Target, an RHS repeat family protein from Rhizobium leguminosarum (possibly a single domain): MDNQYSRDLLGRIKTITGLTANDNWTYGYDDLGRLTGADNAGDNTLDETYSYSPTGNLLSRTRIGAYTYPAPTAVRPHAATQIGAKAISYDANGNMVSDGTRTLSWDASNRLSTVTQNGATVTLAYGPDGSRVKKSWAFGTTLYPDANVEIDRTTPGTDI

Starting minibinder, 67 residues: GRHHGRQKVYLDPEGNLHIVDMDQPPGELRVYVLDPDNNLYEIESIRELVSRFPDEPPEVLDEVLQR

Here is the predicted structure of the unmutated complex.
Amino acid sequence: MDNQYSRDLLGRIKTITGLTANDNWTYGYDDLGRLTGADNAGDNTLDETYSYSPTGNLLSRTRIGAYTYPAPTAVRPHAATQIGAKAISYDANGNMVSDGTRTLSWDASNRLSTVTQNGATVTLAYGPDGSRVKKSWAFGTTLYPDANVEIDRTTPGTDI
Amino acid sequence: GRHHGRQKVYLDPEGNLHIVDMDQPPGELRVYVLDPDNNLYEIESIRELVSRFPDEPPEVLDEVLQR
């Protein structure tokens, strides 16, 4: 399926047009170039309105709700600590370590290393150039069979 | 402190995590999506990304639609 794009005078995507109305999107921007609206021609329950603080923080998105941030004088005043109903936390490098239900860990190169939910851990391992991801589960937890067959599609299947 | 993450993580309305490589070589798109059931999807093109995840977080849309 091929989607077609139109762009405004500043090169920003204005429309996406596909084979069905559900593939058709129209986007709106403010005078600062920030996305303010997304309209789905086939399903208006997917429509979004986006609002921002004077400092450029995303304050709300229709289908998620409100975003909450630390004080402007905090270490990371642009890193949301609440997104809708989800509490978000970060490590000292500013990487997300929790979204309220999942726990994330990061390697020394600031790449996502593990995600743990409900006692099951997905491990991501990268090749020397950072182009590959290996996915594995911890033994003795819930296995997701379709996830276990998702082999690294960017390399020959030698890393599982 | 400073944030120099090679990757950024975004949350969408369905609870998917979008893991976006911010230091991608020119002409490459490296986006991984982890759904709420921990199924991992490797996204190889902008067309695939918007087709499979049409309500992308605005931060991801801004990054990928400008490429």

The site is an extended, largely β-strand surface. The binder's four strands meet target residues including R102, W106, L112 and Y126, while its two helices and their connecting loop meet I13, I16, Y50, R61 and R63. All structures and binding effects are computed, and none is measured. Each mutant is compared with the template, the best design so far, which changes only where stated.

Mutant 1 replaces Q with N at position 66, in the second helix, where the glutamine grazes target R12. This variant is predicted to bind about as tightly as the template. N66 packs against R12, but binder Q7 loses contact with target W106. A shorter amide seems to make little difference here.

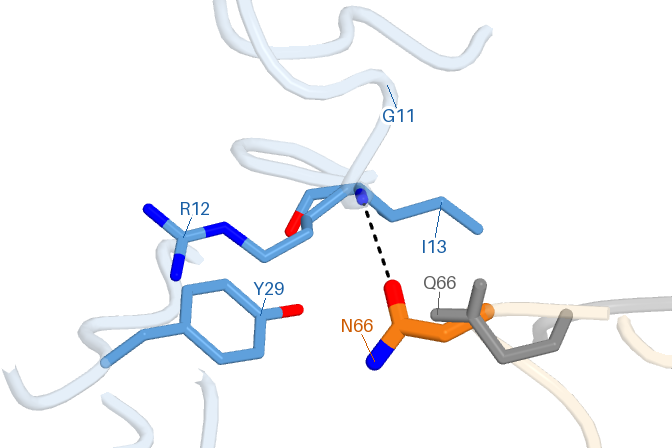
Q to N at position 66 near target R12 and I13, with the old side chain gray, the new one orange and target residues blue. The close-ups each come from a single predicted structure, whose polar contacts are dashed; some don't hold up in repeat predictions, and the text doesn't count them.

Mutant 2 changes I to P at position 46, a first-helix residue in marginal contact with target Y5. Predicted target engagement improves, and this mutant becomes the template. P46 packs against target Y5 and I13, and binder E42 gains a salt bridge to target R132, although binder V50 leaves target I16. The compact ring probably fits this hydrophobic patch better, and proline is often tolerated near the start of a helix.

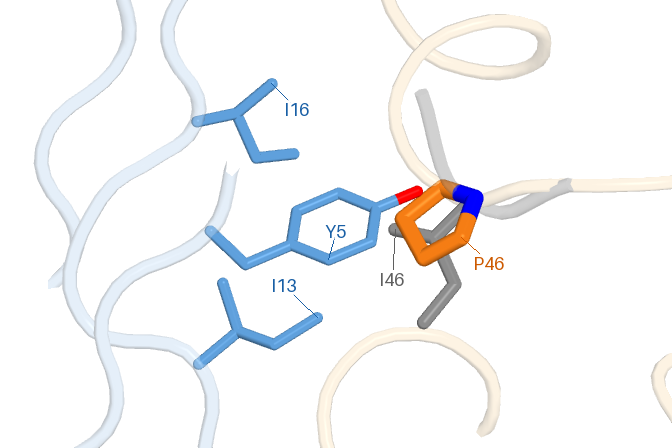
I to P at position 46, the old binder superposed on the new pose, with target Y5, I13 and I16.

Mutant 3 combines P to Q at position 36 with R to D at position 47. Loop residue P36 brushes target R102 and Q117, and R47, in the first helix, lies against target M1, D2 and I16. Computed affinity stays at the template's level. The pose shifts, Q36 remains peripheral, and D47 packs against target M1, N3 and Y5, hydrogen bonding to Y5. These contacts may compensate for those lost, so the charge reversal is tolerated in this pairing.

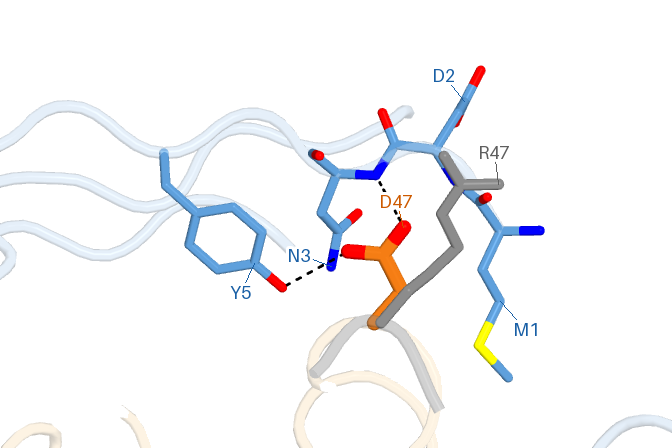
R to D at position 47, the old binder superposed on the new pose, with target M1, D2, N3 and Y5.

Mutant 4 changes P to Y at position 57, a loop residue that only skims target R61. With tyrosine in place, predicted binding is weaker than the template's. Y57 finds no lasting partner and the pose moves. The proline may serve mainly to shape the loop.

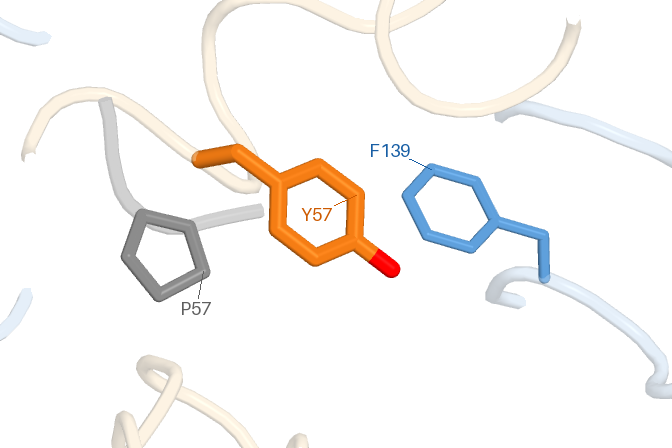
P to Y at position 57, the old binder superposed on the new pose, with target F139.

Mutant 5 changes E to R at position 44, a loop residue salt-bridged to target R132. The prediction suggests no real difference in affinity. R44 makes no stable contact, and binder E42 also loses its bridge to R132. Backbone hydrogen bonds from binder Q7 to target N110 and binder R47 to target Y5 may offset these losses.

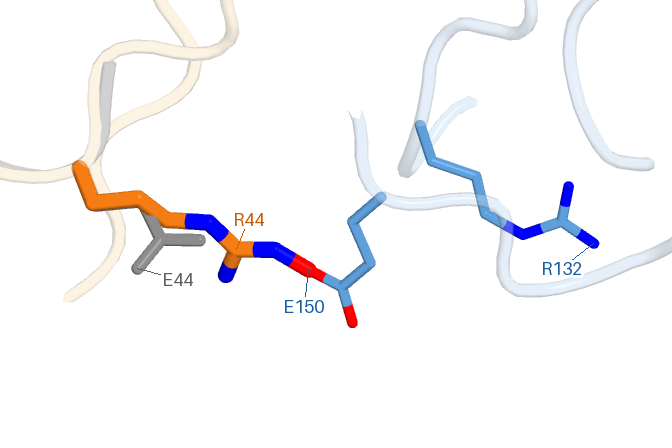
E to R at position 44, with target R132 and E150.

Mutant 6 changes P to T at position 58, where the second helix rests on target Y50, L58 and R61. Modelled binding is diminished. T58 holds none of these contacts, the pose shifts, and binder D55 loses its bonds to target R61 and R63. The nonpolar ring probably anchors this end of the helix as a polar threonine cannot.

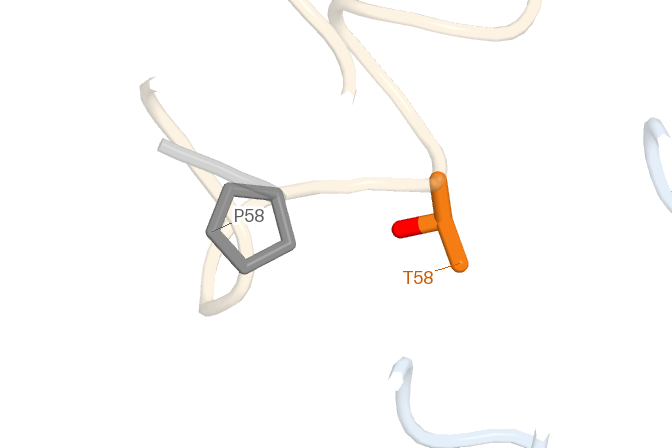
P to T at position 58, the old binder superposed on the new pose, with no target residue near enough to draw.

Mutant 7 changes Q to A at position 7, in the first strand. The glutamine packs against target R111 and Y126 and hydrogen bonds to Y126 and the L112 backbone. This variant is predicted to bind less tightly than the template. A7 keeps no stable contact, presumably because a methyl group has neither the reach nor the hydrogen-bonding ability of the amide.

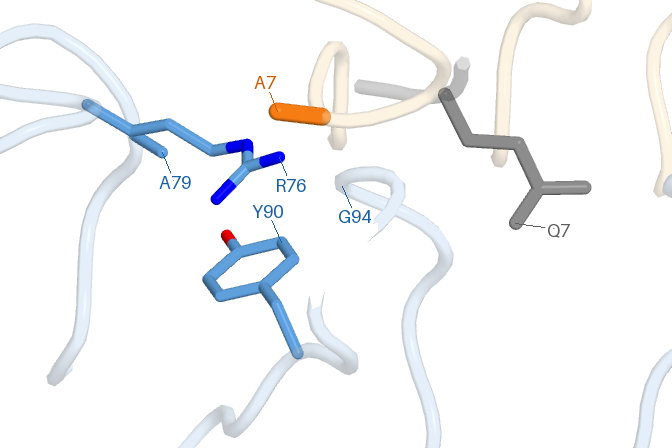
Q to A at position 7, the old binder superposed on the new pose, with target R76, A79, Y90 and G94.

Mutant 8 changes E to F at position 59, a second-helix residue at the fringe of target L58 and Y67. Computed engagement is comparable to the template's. In a shifted pose, F59 packs against target L35, and binder Y32 reaches target L124 and Y126. The contacts do not explain why the added packing brings no gain.

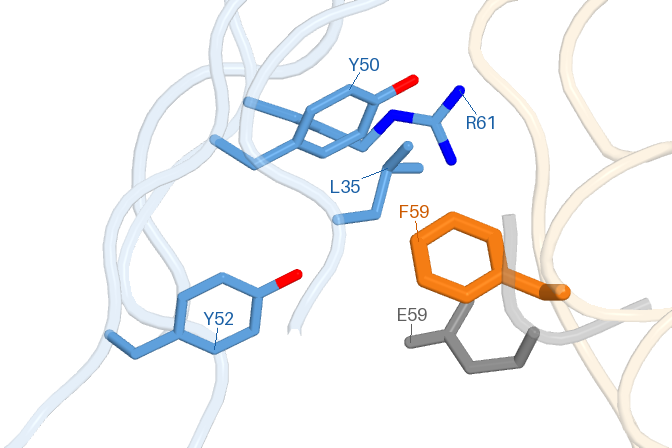
E to F at position 59, the old binder superposed on the new pose, with target L35, Y50, Y52 and R61.

Mutant 9 changes P to V at position 36, again in the loop bordering target R102 and Q117. Predicted affinity is retained. The pose shifts, but V36 is as peripheral as proline or glutamine, suggesting that this side chain contributes little.

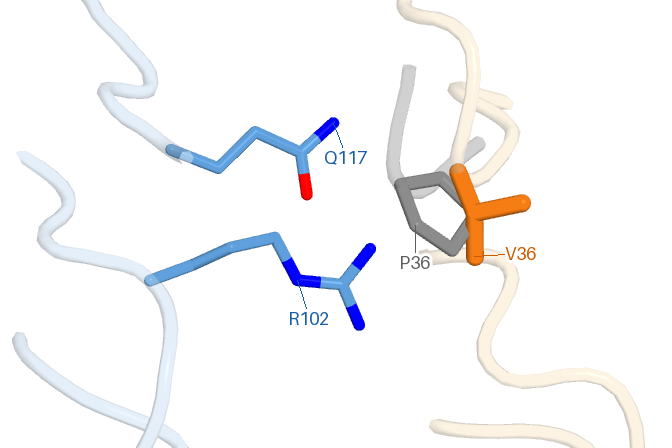
P to V at position 36, with target R102 and Q117.

Mutant 10 changes G to Y at position 1, the N terminus, which has no persistent target contact. With this replacement, modelled binding is weaker. Y1 likewise finds no partner, and binder Q7 even regains target W106, so the contacts leave the loss unexplained.

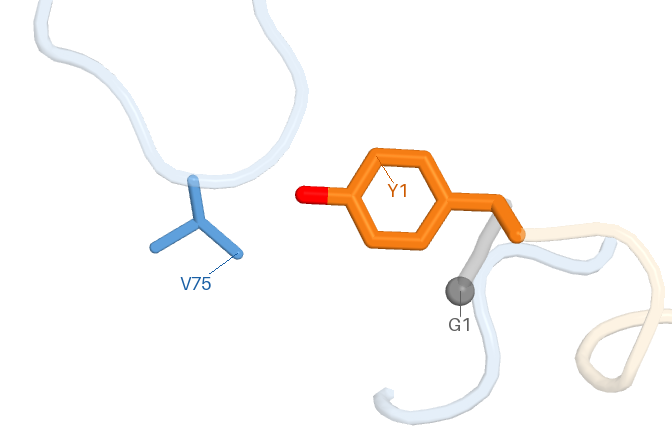
G to Y at position 1, the old binder superposed on the new pose, with target V75.

Mutant 11 combines N to I at position 16 with R to Y at position 47. N16, in the second strand, grazes target R102, and R47 contacts target M1, D2 and I16. The prediction points to a large loss of affinity. The new isoleucine remains marginal, while Y47 packs against target N3 and I16. Losing the positive charge near target D2 is an unlikely sole cause, since the mutant carrying D47 is tolerated. Neither replacement can be singled out.

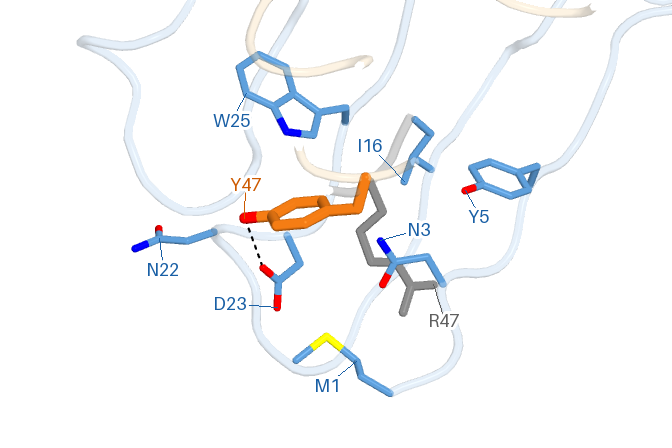
R to Y at position 47, with target M1, N3, Y5, I16 and W25 among the residues drawn.

Mutant 12 changes E to P at position 56, a loop residue whose backbone hydrogen bonds to target R61. Predicted binding is enhanced, and this mutant becomes the template, carrying P46 with it. P56 keeps the bond, and binder Q7 and R47 gain backbone bonds to target N110 and Y5, respectively. Proline may stiffen the loop in a conformation that presents its carbonyl to R61.

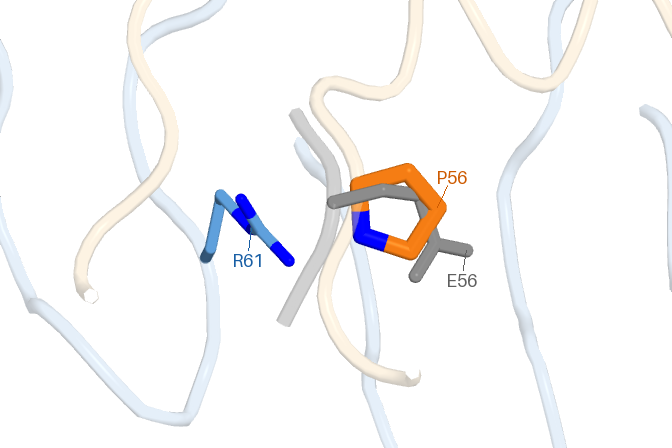
E to P at position 56, with target R61.

Mutant 13 changes N to M at position 38, in the fourth strand, which contacts target V122 and W137. This variant is expected to bind about as tightly as the template. M38 packs against target V115, Q117 and V122 and forms a backbone bond to K135. The loss of the salt bridge between binder E14 and target R63, among other contacts, may cancel the benefit.

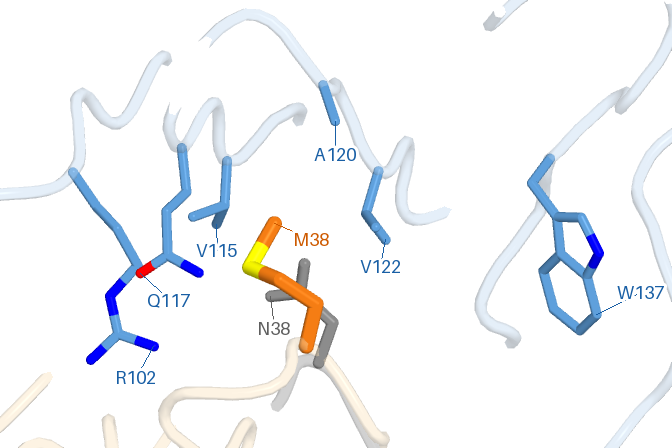
N to M at position 38, with target V115, Q117, V122 and W137 among the residues drawn.

Mutant 14 combines L to W at position 17 with L to V at position 61. Binder L17, in the second strand, lies on target R102 and V115, and L61, in the second helix, on target Y27 and L35. Computed engagement is sharply reduced. The pose shifts, W17 turns to target I83, I88, M96 and D99, and V61 only brushes target Y29. Binder G15 also loses its backbone bond to target R102. Tryptophan may be too bulky, valine too short, or both.

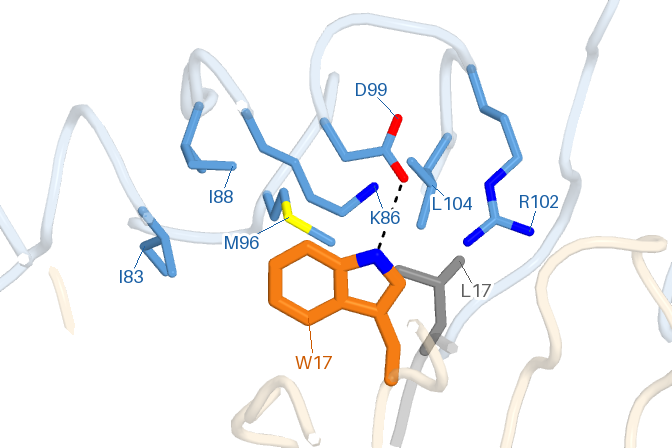
L to W at position 17, with target I83, I88, M96, D99 and R102 among the residues drawn.

Mutant 15 changes N to F at position 39, a fourth-strand residue in light contact with target I151. Predicted affinity falls below the template's. F39 packs against target N148, while binder E14 and P54 lose target R63 and W25, respectively. The ring may disturb the wider fit for little local return.

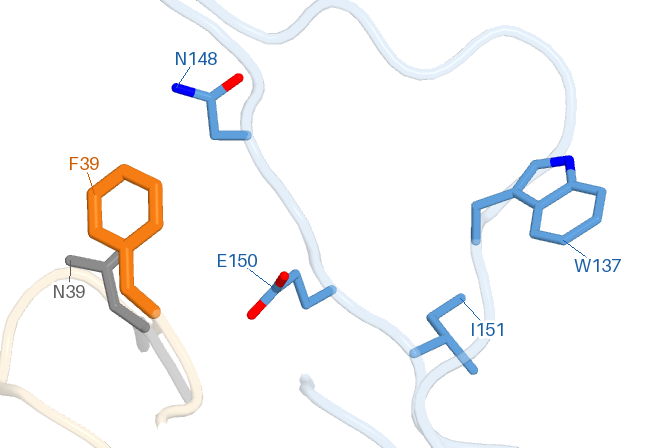
N to F at position 39, with target W137, N148, E150 and I151.

Mutant 16 combines E to R at position 44 with D to L at position 55, both in loops. E44 has no stable contact in this template. D55 forms salt bridges to target R61 and R63 but sits near the like charge of target E48. With both replacements in place, modelled binding is stronger, and this mutant becomes the template. R44 stays free, while L55 packs against target L46, E48 and R63 and bonds to R61 through its backbone. Exchanging repulsion for nonpolar packing plausibly outweighs the lost bridges. The neutral result for R44 on an earlier template points to L55, although L55 is not tested alone.

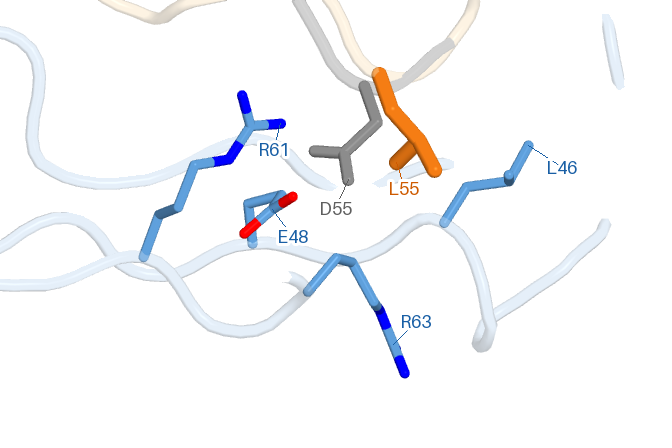
D to L at position 55, with target L46, E48, R61 and R63.

Mutant 17 changes D to Q at position 62, where the second helix meets target L35. The prediction indicates essentially unchanged affinity. Q62 hydrogen bonds to the L35 backbone, apparently an even exchange for the aspartate's packing.

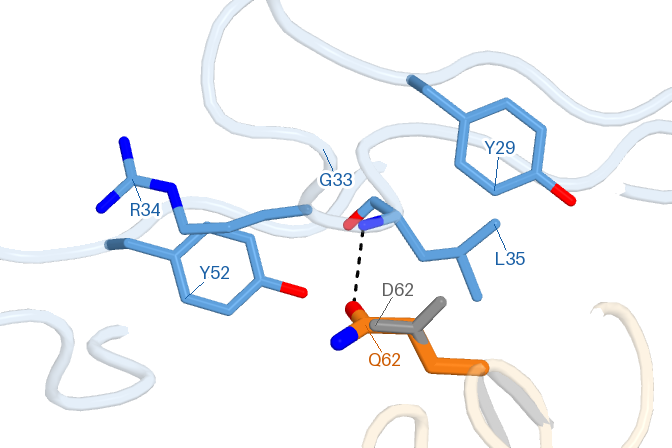
D to Q at position 62, with target L35 and its neighbors Y29, G33, R34 and Y52.

The best design is mutant 16, which carries R44, P46, L55 and P56. It is predicted to bind far better than the starting minibinder, with a confidently modelled interface.

Final sequence: GRHHGRQKVYLDPEGNLHIVDMDQPPGELRVYVLDPDNNLYEIRSPRELVSRFPLPPPEVLDEVLQR

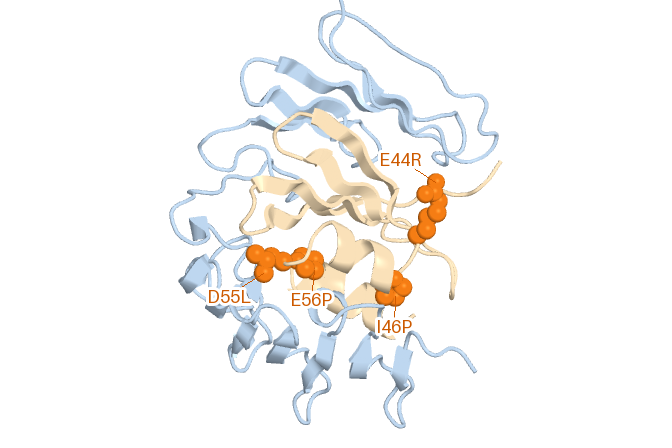
The final complex, target pale blue and binder pale orange, with side chains that differ from the start shown as orange spheres.

For this target, the predictions favor a hydrogen-bonding glutamine at binder position 7, reaching target L112 and Y126, and compact nonpolar rings at position 46, against target Y5 and I13, and position 58, against target Y50, L58 and R61. In the loop facing target R61, they favor prolines at 56 and 57 and probably leucine over an acid at 55, beside target L46 and E48. Leucines at binder positions 17 and 61 are best kept, although they are tested only together.

Binder positions 36, 38, 44, 59, 62 and 66 tolerate the replacements tried. The predictions disfavor trimming Q7, making position 58 polar, placing aromatics at 1, 39 or 57, and pairing isoleucine at 16 with tyrosine at 47. Overall, they favor close nonpolar fit and a well-set backbone over added bulk or the preservation of every salt bridge.